Side-chain swaps in an antibody Fv directed at a Nif11 family protein

The starting design was an antibody Fv modelled against a Nif11 family protein from Thiobacillus sp., possibly a single domain of it. It sat across a largely helical surface, held mostly by its heavy-chain loops. All structures and effects on binding described here were computed, and none has been tested by experiment.

Target sequence: MLKAALERDTQNRPFEKSIKQFGEIVMAEPALLAKLEETRDANSFIATYCKLASEKGIHFTPDDMRIVVQEQKQGSNWVIPKAVLNIVRERF

Starting design: VH: QVQLVQSGAEVKKPGSSVKVSCKVSGGSIDSMALNWVRQAPGQGLEWMGRIYPVFGKANYAQKFQGRVTITADESTSTAYMELSSLRSEDTAVYYCARLLRARELNIWGQGTMVTVSS VL: DIQMTQSPSSLSASVGDRVTITCQASQDISDSLNWYQHKPGKAPNLLISDASTLHTGVPSRFSGSGSGTHFTFTISSLQPEDIATYYCQHRDENLIVTFGQGTKLEIK

Folding the sequences together gives this model.
Amino acid sequence: MLKAALERDTQNRPFEKSIKQFGEIVMAEPALLAKLEETRDANSFIATYCKLASEKGIHFTPDDMRIVVQEQKQGSNWVIPKAVLNIVRERF
Amino acid sequence: QVQLVQSGAEVKKPGSSVKVSCKVSGGSIDSMALNWVRQAPGQGLEWMGRIYPVFGKANYAQKFQGRVTITADESTSTAYMELSSLRSEDTAVYYCARLLRARELNIWGQGTMVTVSS
Amino acid sequence: DIQMTQSPSSLSASVGDRVTITCQASQDISDSLNWYQHKPGKAPNLLISDASTLHTGVPSRFSGSGSGTHFTFTISSLQPEDIATYYCQHRDENLIVTFGQGTKLEIK
């Protein structure tokens, strides 16, 4: 289904480094995790993740996040920290 | 889906300690800030402190600093609040809670009555 | 630390009355104020968040307004099931939580 598109993107995916970098910042700042905990659904979580990252100078898109979240649900990726993944699971 | 289930009522003597548990079911304790709030008879709600288990460190209301310890055990998905040097005015119902602004995520335990009497 | 002062401490009103409760913060908290209902024997119940956001499933007779330091909670037409103590609540940037002292509402 989406597997071929995700595999095509593996070699040209600077957003993975960016998403991982922001995830590390979230794990150092309780206030950021608290803001993510307040989100109510998948779309608002992804939008908030991108917005907070942008405020830290780290840029990726909602579509980048959807790729990574889907891959981590399938066990294909380990970019998002455990605590953030658990928020995603509760909202999805 | 997420539920907070607390330990049962306790009767304690002055000068002793009490430890109340709060088990998280239907979700992961790692991603939650868990708050402890109490209400003494005839009194208002009083925030005691909070733990964010993934960070391993708790914050306490100034009134309880030095008497309260809040911990979490990720392996059992359970948070604990221990209050030491109990006095009769510590008689209260103790709640654990997620204090989120989305109503469906604002979840409270059932409360634990702690009675301190000689 | 931010202090939350509610007024009145208690009040008594008849079914159908309009009820107003106020909350004053010791410093500007923008709209970051929530309202809880607490009935005896039950856990506190979040009614309003961010000063004025009424949640799905909360009766429309409940409303909130205000920003800065002065906030108002209103029940437009009091019902028997509204017997409770009502609390305002704020969480600051350090995740410290403060409740107002509460307003006990009774029906005549």
């Amino acid at each position: 289904m989406l597997k071929a598109a995700l595999e095509r993107d593996t070699q040209n995916r600077p957003f993975e480094k960016s998403i991982k970098q922001f995830g590390e910042i979230v794990m150092a700042e309780p206030a950021l995790l608290a803001k993510l905990e307040e989100t109510r659904d998948a779309n608002s979580f992804i939008a908030t993740y991108c917005k907070l990252a942008s405020e830290k100078g780290i840029h990726f898109t909602p579509d980048d996040m959807r790729i990574v979240v889907q891959e981590q649900k399938q066990g294909s990726n380990w970019v998002i920290p455990k605590a953030v993944l658990n928020i995603v699971r509760e909202r999805f | 889906q997420v539920q907070l289930v607390q330990s049962g009522a306790e009767v304690k003597k002055p000068g002793s300690s009490v430890k109340v548990s709060c088990k998280v079911s239907g979700g992961s304790i790692d991603s939650m800030a868990l708050n402890w709030v109490r209400q003494a008879p005839g009194q208002g709600l009083e925030w005691m402190g909070r733990i964010y288990p993934v960070f391993g460190k708790a914050n306490y209301a100034q009134k309880f600093q030095g008497r309260v310890t809040i911990t979490a055990d990720e392996s059992t998905s359970t948070a604990y609040m221990e209050l030491s040097s109990l006095r009769s005015e510590d008689t209260a119902v103790y709640y654990c809670a997620r204090l989120l602004r989305a109503r469906e995520l604002n979840i409270w335990g059932q409360g634990t009555m702690v009675t301190v009497s000689s | 630390d931010i202090q939350m002062t509610q007024s009145p401490s208690s009040l008594s009103a008849s079914v159908g009355d309009r009820v107003t409760i106020t909350c004053q913060a010791s410093q500007d908290i923008s709209d970051s104020l929530n309202w809880y209902q607490h009935k005896p024997g039950k856990a506190p119940n979040l009614l309003i968040s961010d000063a004025s956001t009424l949640h799905t499933g909360v009766p429309s007779r409940f409303s909130g307004s205000g920003s800065g330091t002065h906030f108002t909670f209103t029940i437009s037409s009091l019902q028997p099931e509204d017997i409770a103590t009502y609390y305002c609540q704020h969480r600051d940037e350090n995740l410290i939580v403060t409740f107002g002292q509460g307003t006990k509402l009774e029906i005549k």

Numbering runs sequentially along each chain. H: and L: mark the binder's heavy and light chains, and unprefixed residues belong to the target. CDR-H1 lay by Lys82, Ala83 and Asn86, and CDR-H2 covered a nonpolar patch around Met27, Pro30, Leu33 and Ala34. CDR-H3 faced the charged Glu37, Glu38, Arg40, Glu90 and Arg91, while CDR-L3 reached Pro30, Ala34 and Glu38. Each mutant was built on, and compared with, the best design so far, called the baseline.

The first mutant was H:S31D/H:R98H. H:Ser31 had rested on Ala83, and H:Arg98 had formed salt bridges with Glu37 and Glu90. The variant was predicted to bind the target far worse, and no reliable pose emerged. Removing a positive charge and adding a negative one near these glutamates was a plausible cause, though the swaps could not be separated.

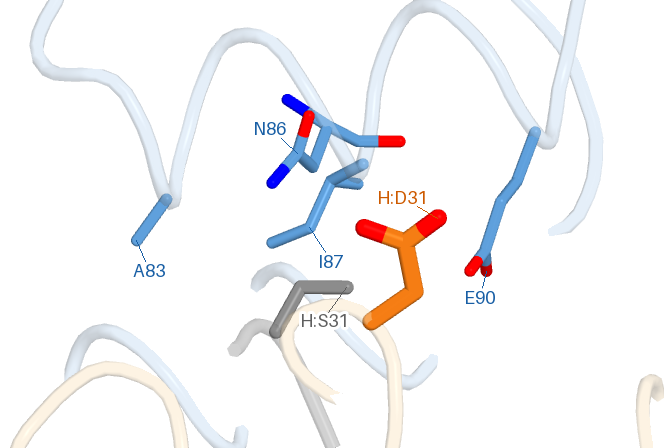
H:S31D laid onto the baseline pose near Ala83, Asn86, Ile87 and Glu90, with the old side chain gray, the new one orange and target residues blue. These views use one predicted model apiece and draw its polar contacts as dashes; the discussion ignores those that don't recur across predictions.

H:S31L/H:R101Q replaced the same serine along with H:Arg101, which had held Glu38 through a salt bridge and a backbone hydrogen bond. The modelled interaction lost much of its strength against the baseline, and its geometry was uncertain. Glutamine cannot supply arginine's charge, which may have mattered, but the leucine could also have contributed.

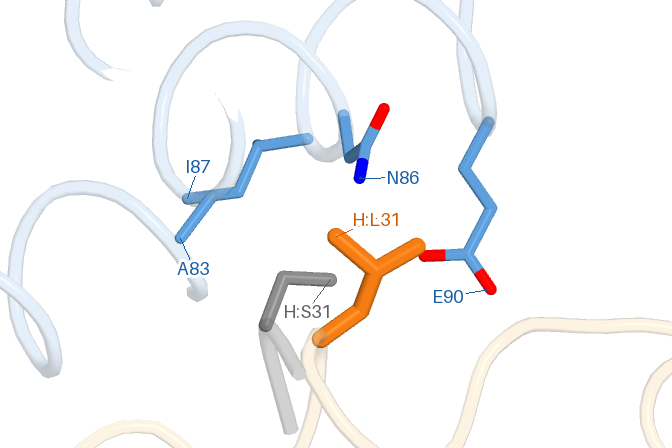
H:S31L beside Ala83, Asn86, Ile87 and Glu90.

H:S31Y/H:A33N again changed the serine on Ala83, together with H:Ala33, whose backbone had hydrogen-bonded to Glu37. With this pair, predicted binding got better, and the mutant became the baseline. H:Tyr31 lay along Ala83, Asn86, Ile87 and Glu90 and hydrogen-bonded to Glu90, while H:Asn33 kept the backbone bond. Elsewhere, H:Asp30 lost a salt bridge to Lys82 but met Ala83, H:Phe55 reached Glu29, and H:Glu104 paired with Arg40. A ring with a polar tip seemed well suited to this partly nonpolar, partly acidic helix face, although neither swap was tested alone.

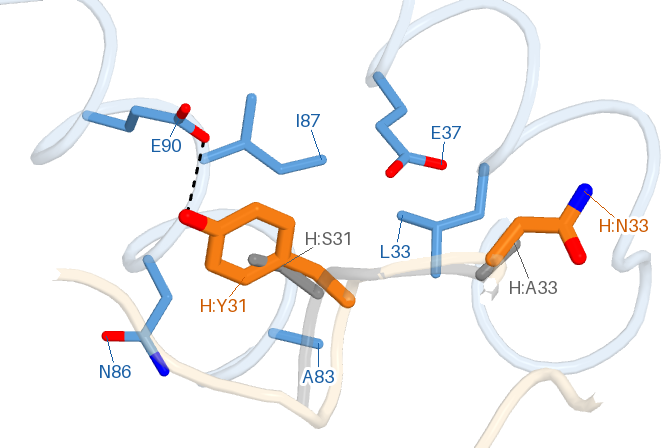
H:S31Y/H:A33N with Leu33, Glu37, Ala83, Asn86, Ile87 and Glu90.

H:Y52I removed a CDR-H2 tyrosine that had covered Pro30, Leu33 and Ala34 and hydrogen-bonded to Glu37 and the backbone of Leu33 and Ala34. For this binder, the swap helped computed binding, and it was carried forward. H:Ile52 touched only Pro30, so the contacts did not explain the gain. Possibly the tyrosine's hydrogen bonds had not repaid the cost of burying its hydroxyl.

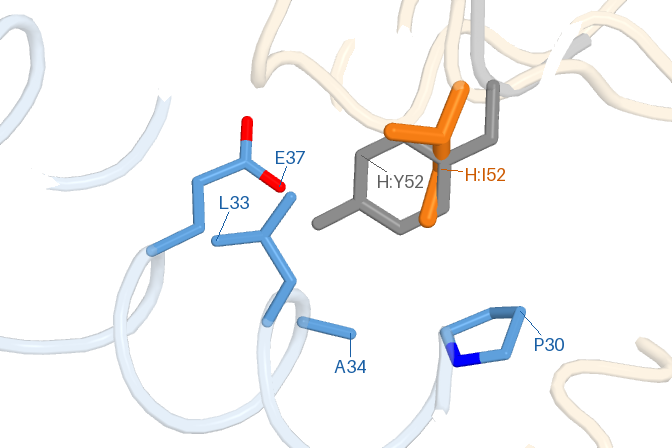
H:Y52I with Pro30, Leu33, Ala34 and Glu37.

H:L100R/H:E104D altered CDR-H3, where H:Leu100 had leaned against Glu37 and Glu38 and H:Glu104 had paired with Arg40. The expected effect was much weaker binding, and the complex could not be placed reliably. The arginine may have fitted poorly, or the shorter aspartate may have fallen short of Arg40.

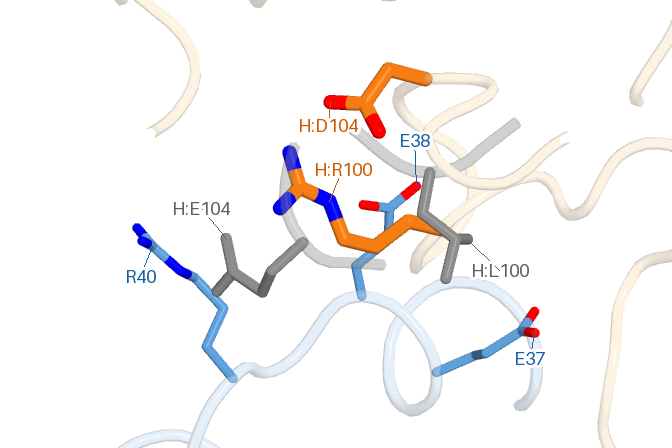
H:L100R/H:E104D laid onto the baseline pose near Glu37, Glu38 and Arg40.

In H:G27S/L:R91D, the glycine had only grazed Glu90, whereas L:Arg91 had formed a salt bridge with Glu38. These swaps badly hurt predicted binding and left no dependable pose. An aspartate facing Glu38 would turn attraction into repulsion, though losing the glycine's flexibility might also have been costly.

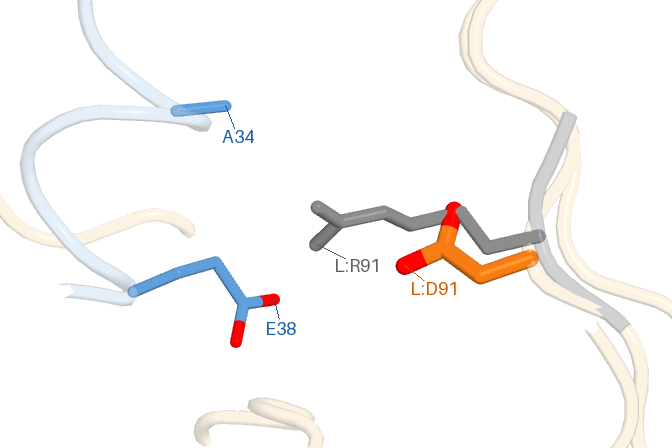
L:R91D laid onto the baseline pose near Ala34 and Glu38.

H:I29F changed a CDR-H1 residue that had made no lasting contact with the target. The variant was predicted to bind far worse, with no settled position. Lost contacts could not account for this. The isoleucine may have supported the loop from within, in a space unsuited to a phenyl ring.

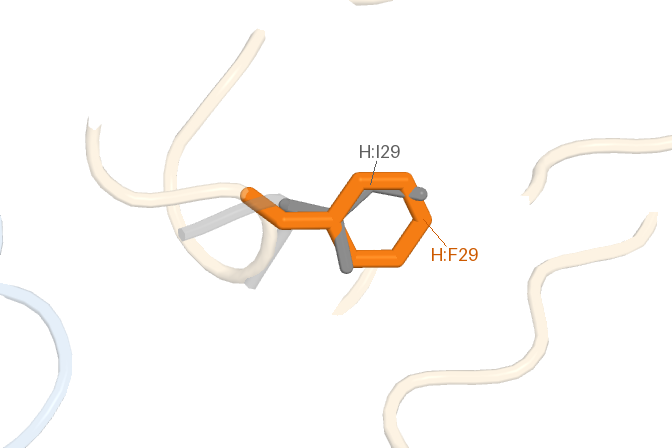
H:I29F laid onto the baseline pose, with no target residue close enough to be drawn.

H:L100R was then made alone, replacing the leucine against Glu37 and Glu38. The computed interaction weakened sharply relative to the baseline, and no trustworthy pose was found. This swap was therefore sufficient to explain the earlier result with H:E104D. Despite the nearby acids, another long cation may have crowded a region already served by H:Arg98, H:Arg101 and L:Arg91.

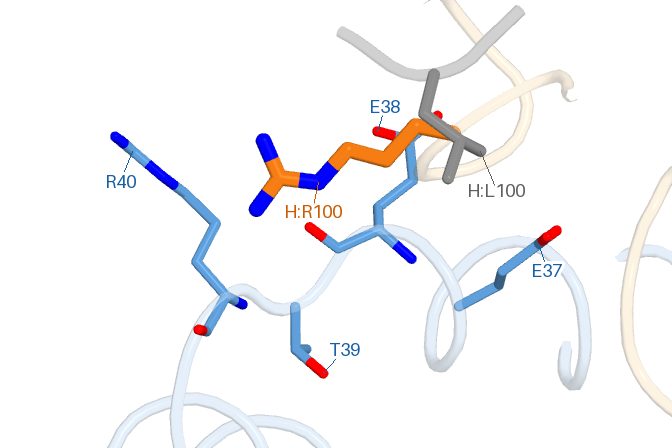
H:L100R laid onto the baseline pose near Glu37, Glu38, Thr39 and Arg40.

H:G26K/H:Y31H replaced a glycine that had brushed Glu90 and the tyrosine that by now spanned Glu37, Ala83, Asn86, Ile87 and Glu90. Here, predicted binding got far worse, and the arrangement of the complex was unresolved. Lysine might have distorted the start of CDR-H1, but this mutant alone could not distinguish that from an effect of the smaller ring.

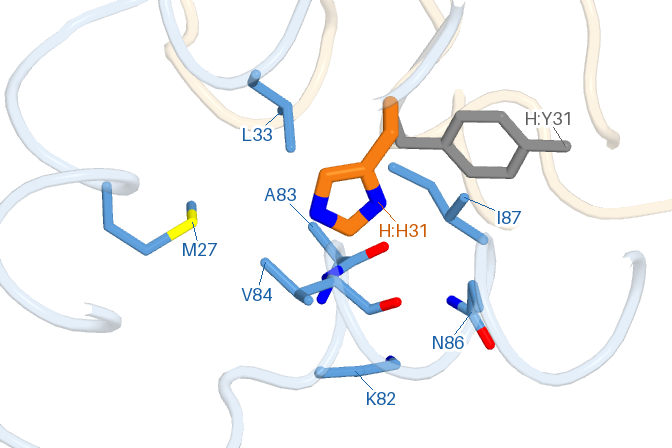
H:Y31H laid onto the baseline pose near Met27, Leu33, Lys82, Ala83, Asn86 and Ile87.

H:G27S/H:D30H changed the other glycine near Glu90, along with H:Asp30, which had touched Ala83 and hydrogen-bonded to Asn86. In the model, the pair greatly hindered binding. Neither new residue kept a stable contact with the target. The lost bond to Asn86 or an altered loop shape could have been responsible, and both mutants containing H:G27S had now fared badly.

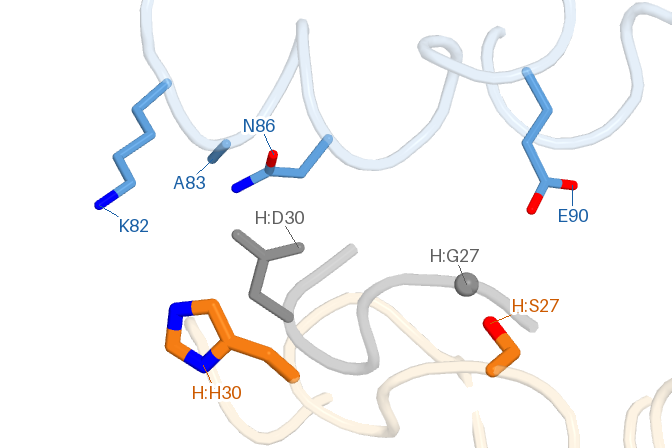
H:G27S/H:D30H with Lys82, Ala83, Asn86 and Glu90.

H:I52V/H:V54W altered CDR-H2, where H:Ile52 had rested on Pro30 and H:Val54 had sat against Met27 and Ala83. The predicted effect was far weaker binding, without a credible pose. Tryptophan may have been too large for the space between those residues, although the shorter valine at H:52 could have shared the blame.

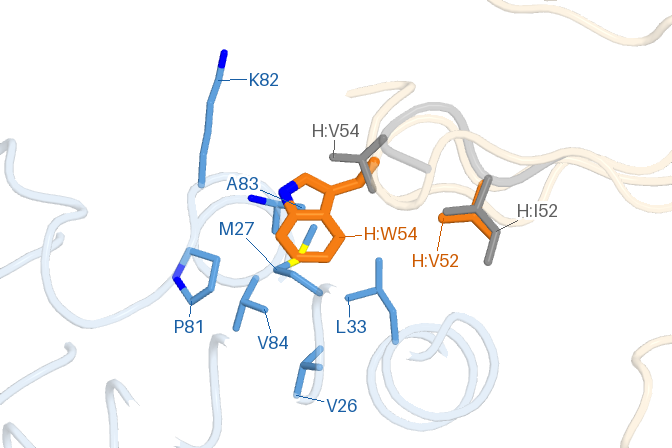
H:I52V/H:V54W laid onto the baseline pose near Val26, Met27, Leu33, Pro81 and Ala83.

H:R101L/H:L105V replaced the arginine paired with Glu38 and a leucine that had loosely bordered Glu37 to Arg40 and Arg91. The combination severely hurt modelled binding, and no pose could be assigned with confidence. As with H:R101Q, a charge partner for Glu38 had been removed, suggesting that the salt bridge mattered, though each time another swap was present.

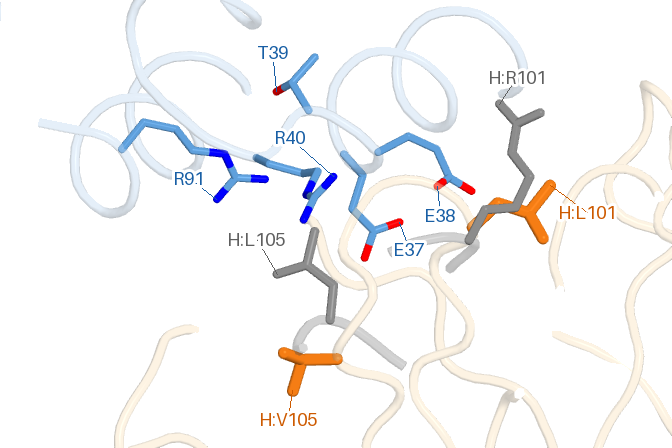
H:R101L/H:L105V laid onto the baseline pose near Glu37, Glu38, Thr39, Arg40 and Arg91.

H:Y31H/L:R91K exchanged the tyrosine hydrogen-bonded to Glu90 and the light-chain arginine paired with Glu38. This variant was predicted to bind better and became the baseline. H:His31 lay against Ala83, Asn86 and Ile87 and kept the bond to Glu90, while L:Lys91 preserved the salt bridge. The contacts showed no clear source for the gain, which could not be assigned to either swap. Histidine was evidently tolerated, however, pointing to H:G26K as the likelier liability earlier.

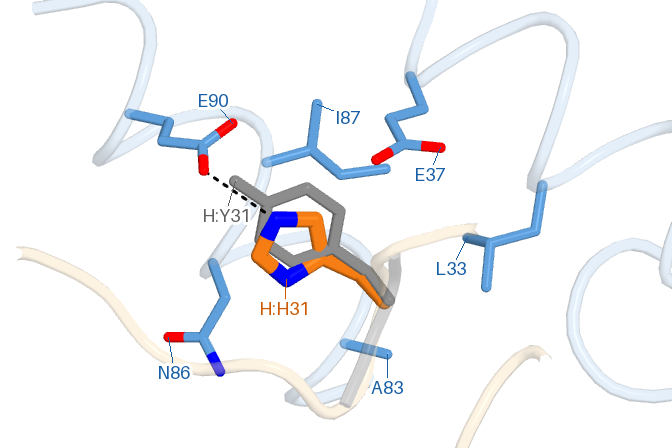
H:Y31H with Leu33, Glu37, Ala83, Asn86, Ile87 and Glu90.

H:D30S/H:H31S shortened both the aspartate at Ala83 and Asn86 and the histidine that had reached Glu90. The computed interaction lost strength against the baseline. H:Ser30 still hydrogen-bonded to Asn86 but no longer touched Ala83. H:Ser31 met Ile87 and bonded to the backbone of Ala83, yet missed Glu90. Reduced coverage of the helix probably explained the decline.

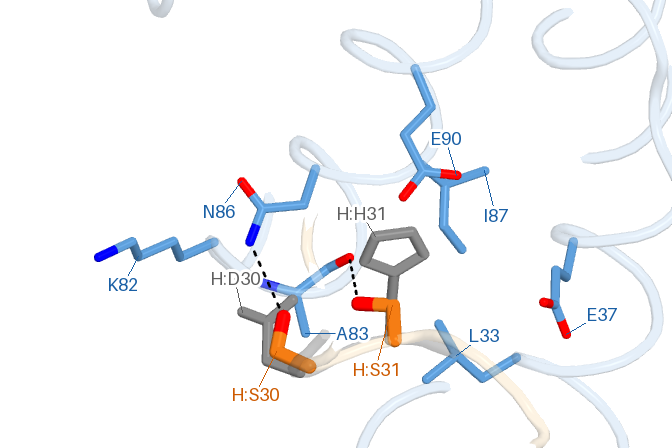
H:D30S/H:H31S with Leu33, Glu37, Lys82, Ala83, Asn86, Ile87 and Glu90.

H:S28D/H:I52E replaced a serine at the fringe of Asn86 and the isoleucine on Pro30. With these swaps, predicted binding got much worse, and the pose was indeterminate. Glutamate would place a charge against a nonpolar patch, and both swaps added negative charge opposite an already acidic site. Their separate effects were unknown.

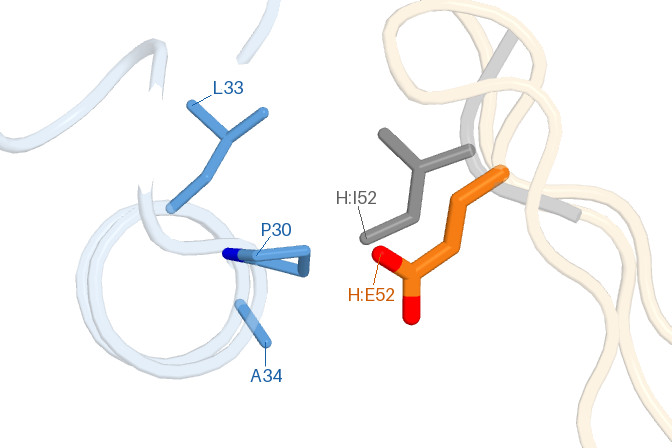
H:I52E beside Pro30, Leu33 and Ala34.

H:D30E/H:H31S again changed the aspartate bonded to Asn86 and the histidine bonded to Glu90. For this binder, the pair was predicted to hinder binding. H:Glu30 retained the aspartate's contacts with Ala83 and Asn86, while H:Ser31 again engaged only Ile87 and the Ala83 backbone. Because the contacts at H:30 survived, loss of the histidine seemed the more probable cause.

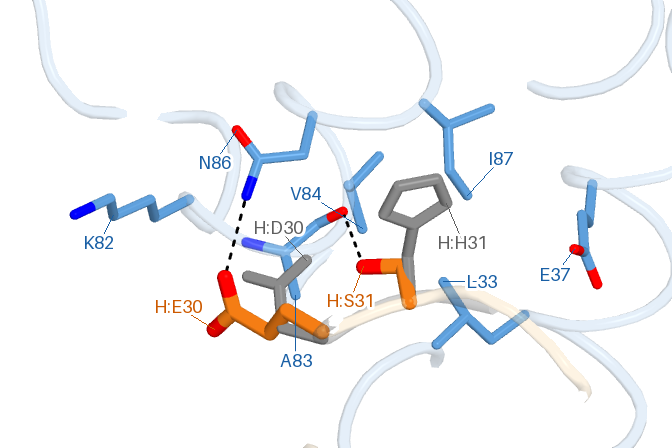
H:D30E/H:H31S with Leu33, Glu37, Lys82, Ala83, Asn86 and Ile87.

H:L105V, made alone, shortened a leucine that in this baseline lay against Arg91. The expected effect was weaker binding. Valine scarcely reached Arg91, suggesting that leucine's extra length was needed for nonpolar contact with that residue. The decline was milder than when H:R101L had accompanied it, albeit on a different baseline.

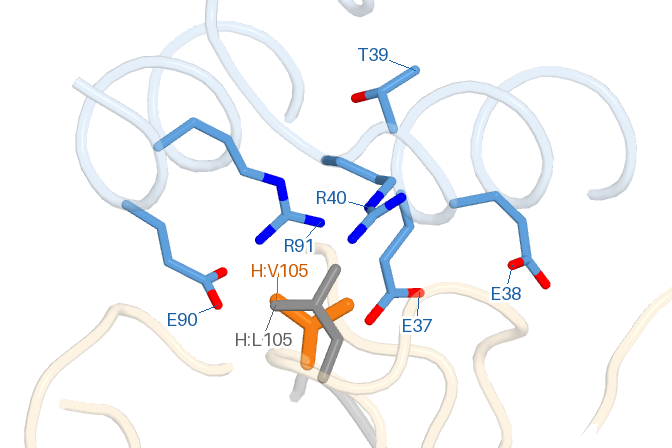
H:L105V with Glu37, Glu38, Thr39, Arg40, Glu90 and Arg91.

H:H31S/H:M32F replaced the histidine on Ala83, Asn86, Ile87 and Glu90, and a methionine only marginally near Glu37 and Glu90. These swaps greatly hurt predicted binding. H:Ser31 touched Leu33, Ile87 and the Ala83 backbone but lacked the Glu90 bond. H:Phe32 remained peripheral, and H:Arg98 came to rest against Glu37. The decline exceeded those of the other H:H31S mutants, so the phenylalanine may have disturbed the loop, although the contacts did not show how.

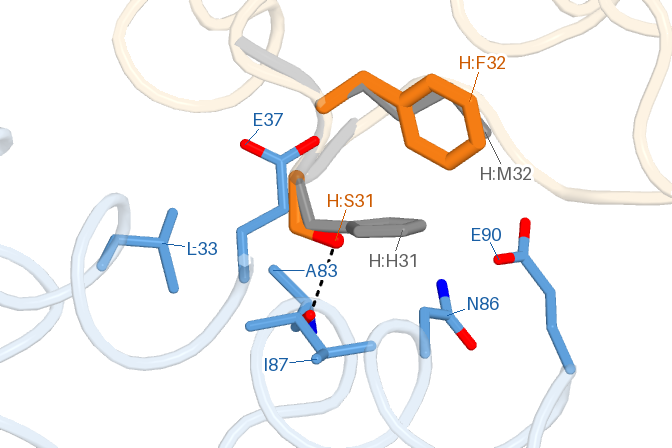
H:H31S/H:M32F with Leu33, Glu37, Ala83, Asn86, Ile87 and Glu90.

The best design overall was the one reached with H:Y31H/L:R91K, which differed from the start by H:S31H/H:A33N/H:Y52I/L:R91K. It was predicted to bind far better than the starting design, and its interface was modelled with confidence.

Final design: VH: QVQLVQSGAEVKKPGSSVKVSCKVSGGSIDHMNLNWVRQAPGQGLEWMGRIIPVFGKANYAQKFQGRVTITADESTSTAYMELSSLRSEDTAVYYCARLLRARELNIWGQGTMVTVSS VL: DIQMTQSPSSLSASVGDRVTITCQASQDISDSLNWYQHKPGKAPNLLISDASTLHTGVPSRFSGSGSGTHFTFTISSLQPEDIATYYCQHKDENLIVTFGQGTKLEIK

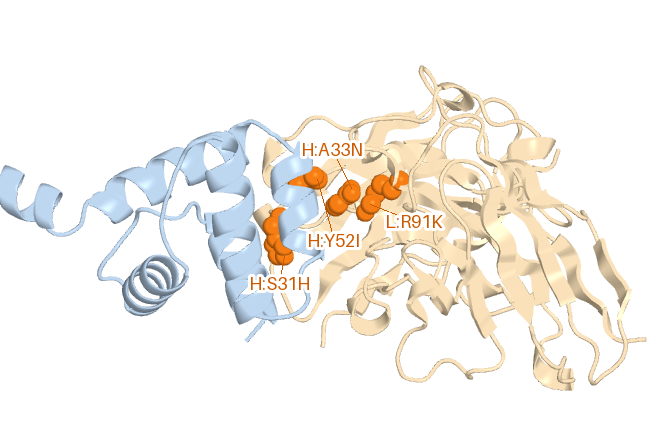
The whole final complex, with the target pale blue, the binder pale orange and the side chains that differ from the start shown as orange spheres.

Taken together, the predictions favored a ring with a hydrogen-bonding group at H:31, covering Ala83, Asn86 and Ile87 and reaching Glu90, with a polar partner for Asn86 at H:30. The patch around Met27 and Pro30 suited nonpolar side chains: isoleucine at H:52, valine at H:54, and the unvaried H:Phe55 and L:Leu95. The best models kept positive charges at H:98 for Glu37 and Glu90 and at H:101 and L:91 for Glu38, along with a backbone bond from H:33 to Glu37 and H:Glu104 opposite Arg40. Leucine was preferred at H:100 and H:105, even beside charged target residues.

Single swaps argued most directly against arginine at H:100, phenylalanine at H:29 and valine at H:105. With less certainty, since the evidence came from paired swaps, the predictions also favored avoiding loss of the positive charges, new acids at H:31, H:52 or L:91, a return to serine at H:31, bulky rings at H:32 or H:54, and replacement of the glycines at H:26 and H:27.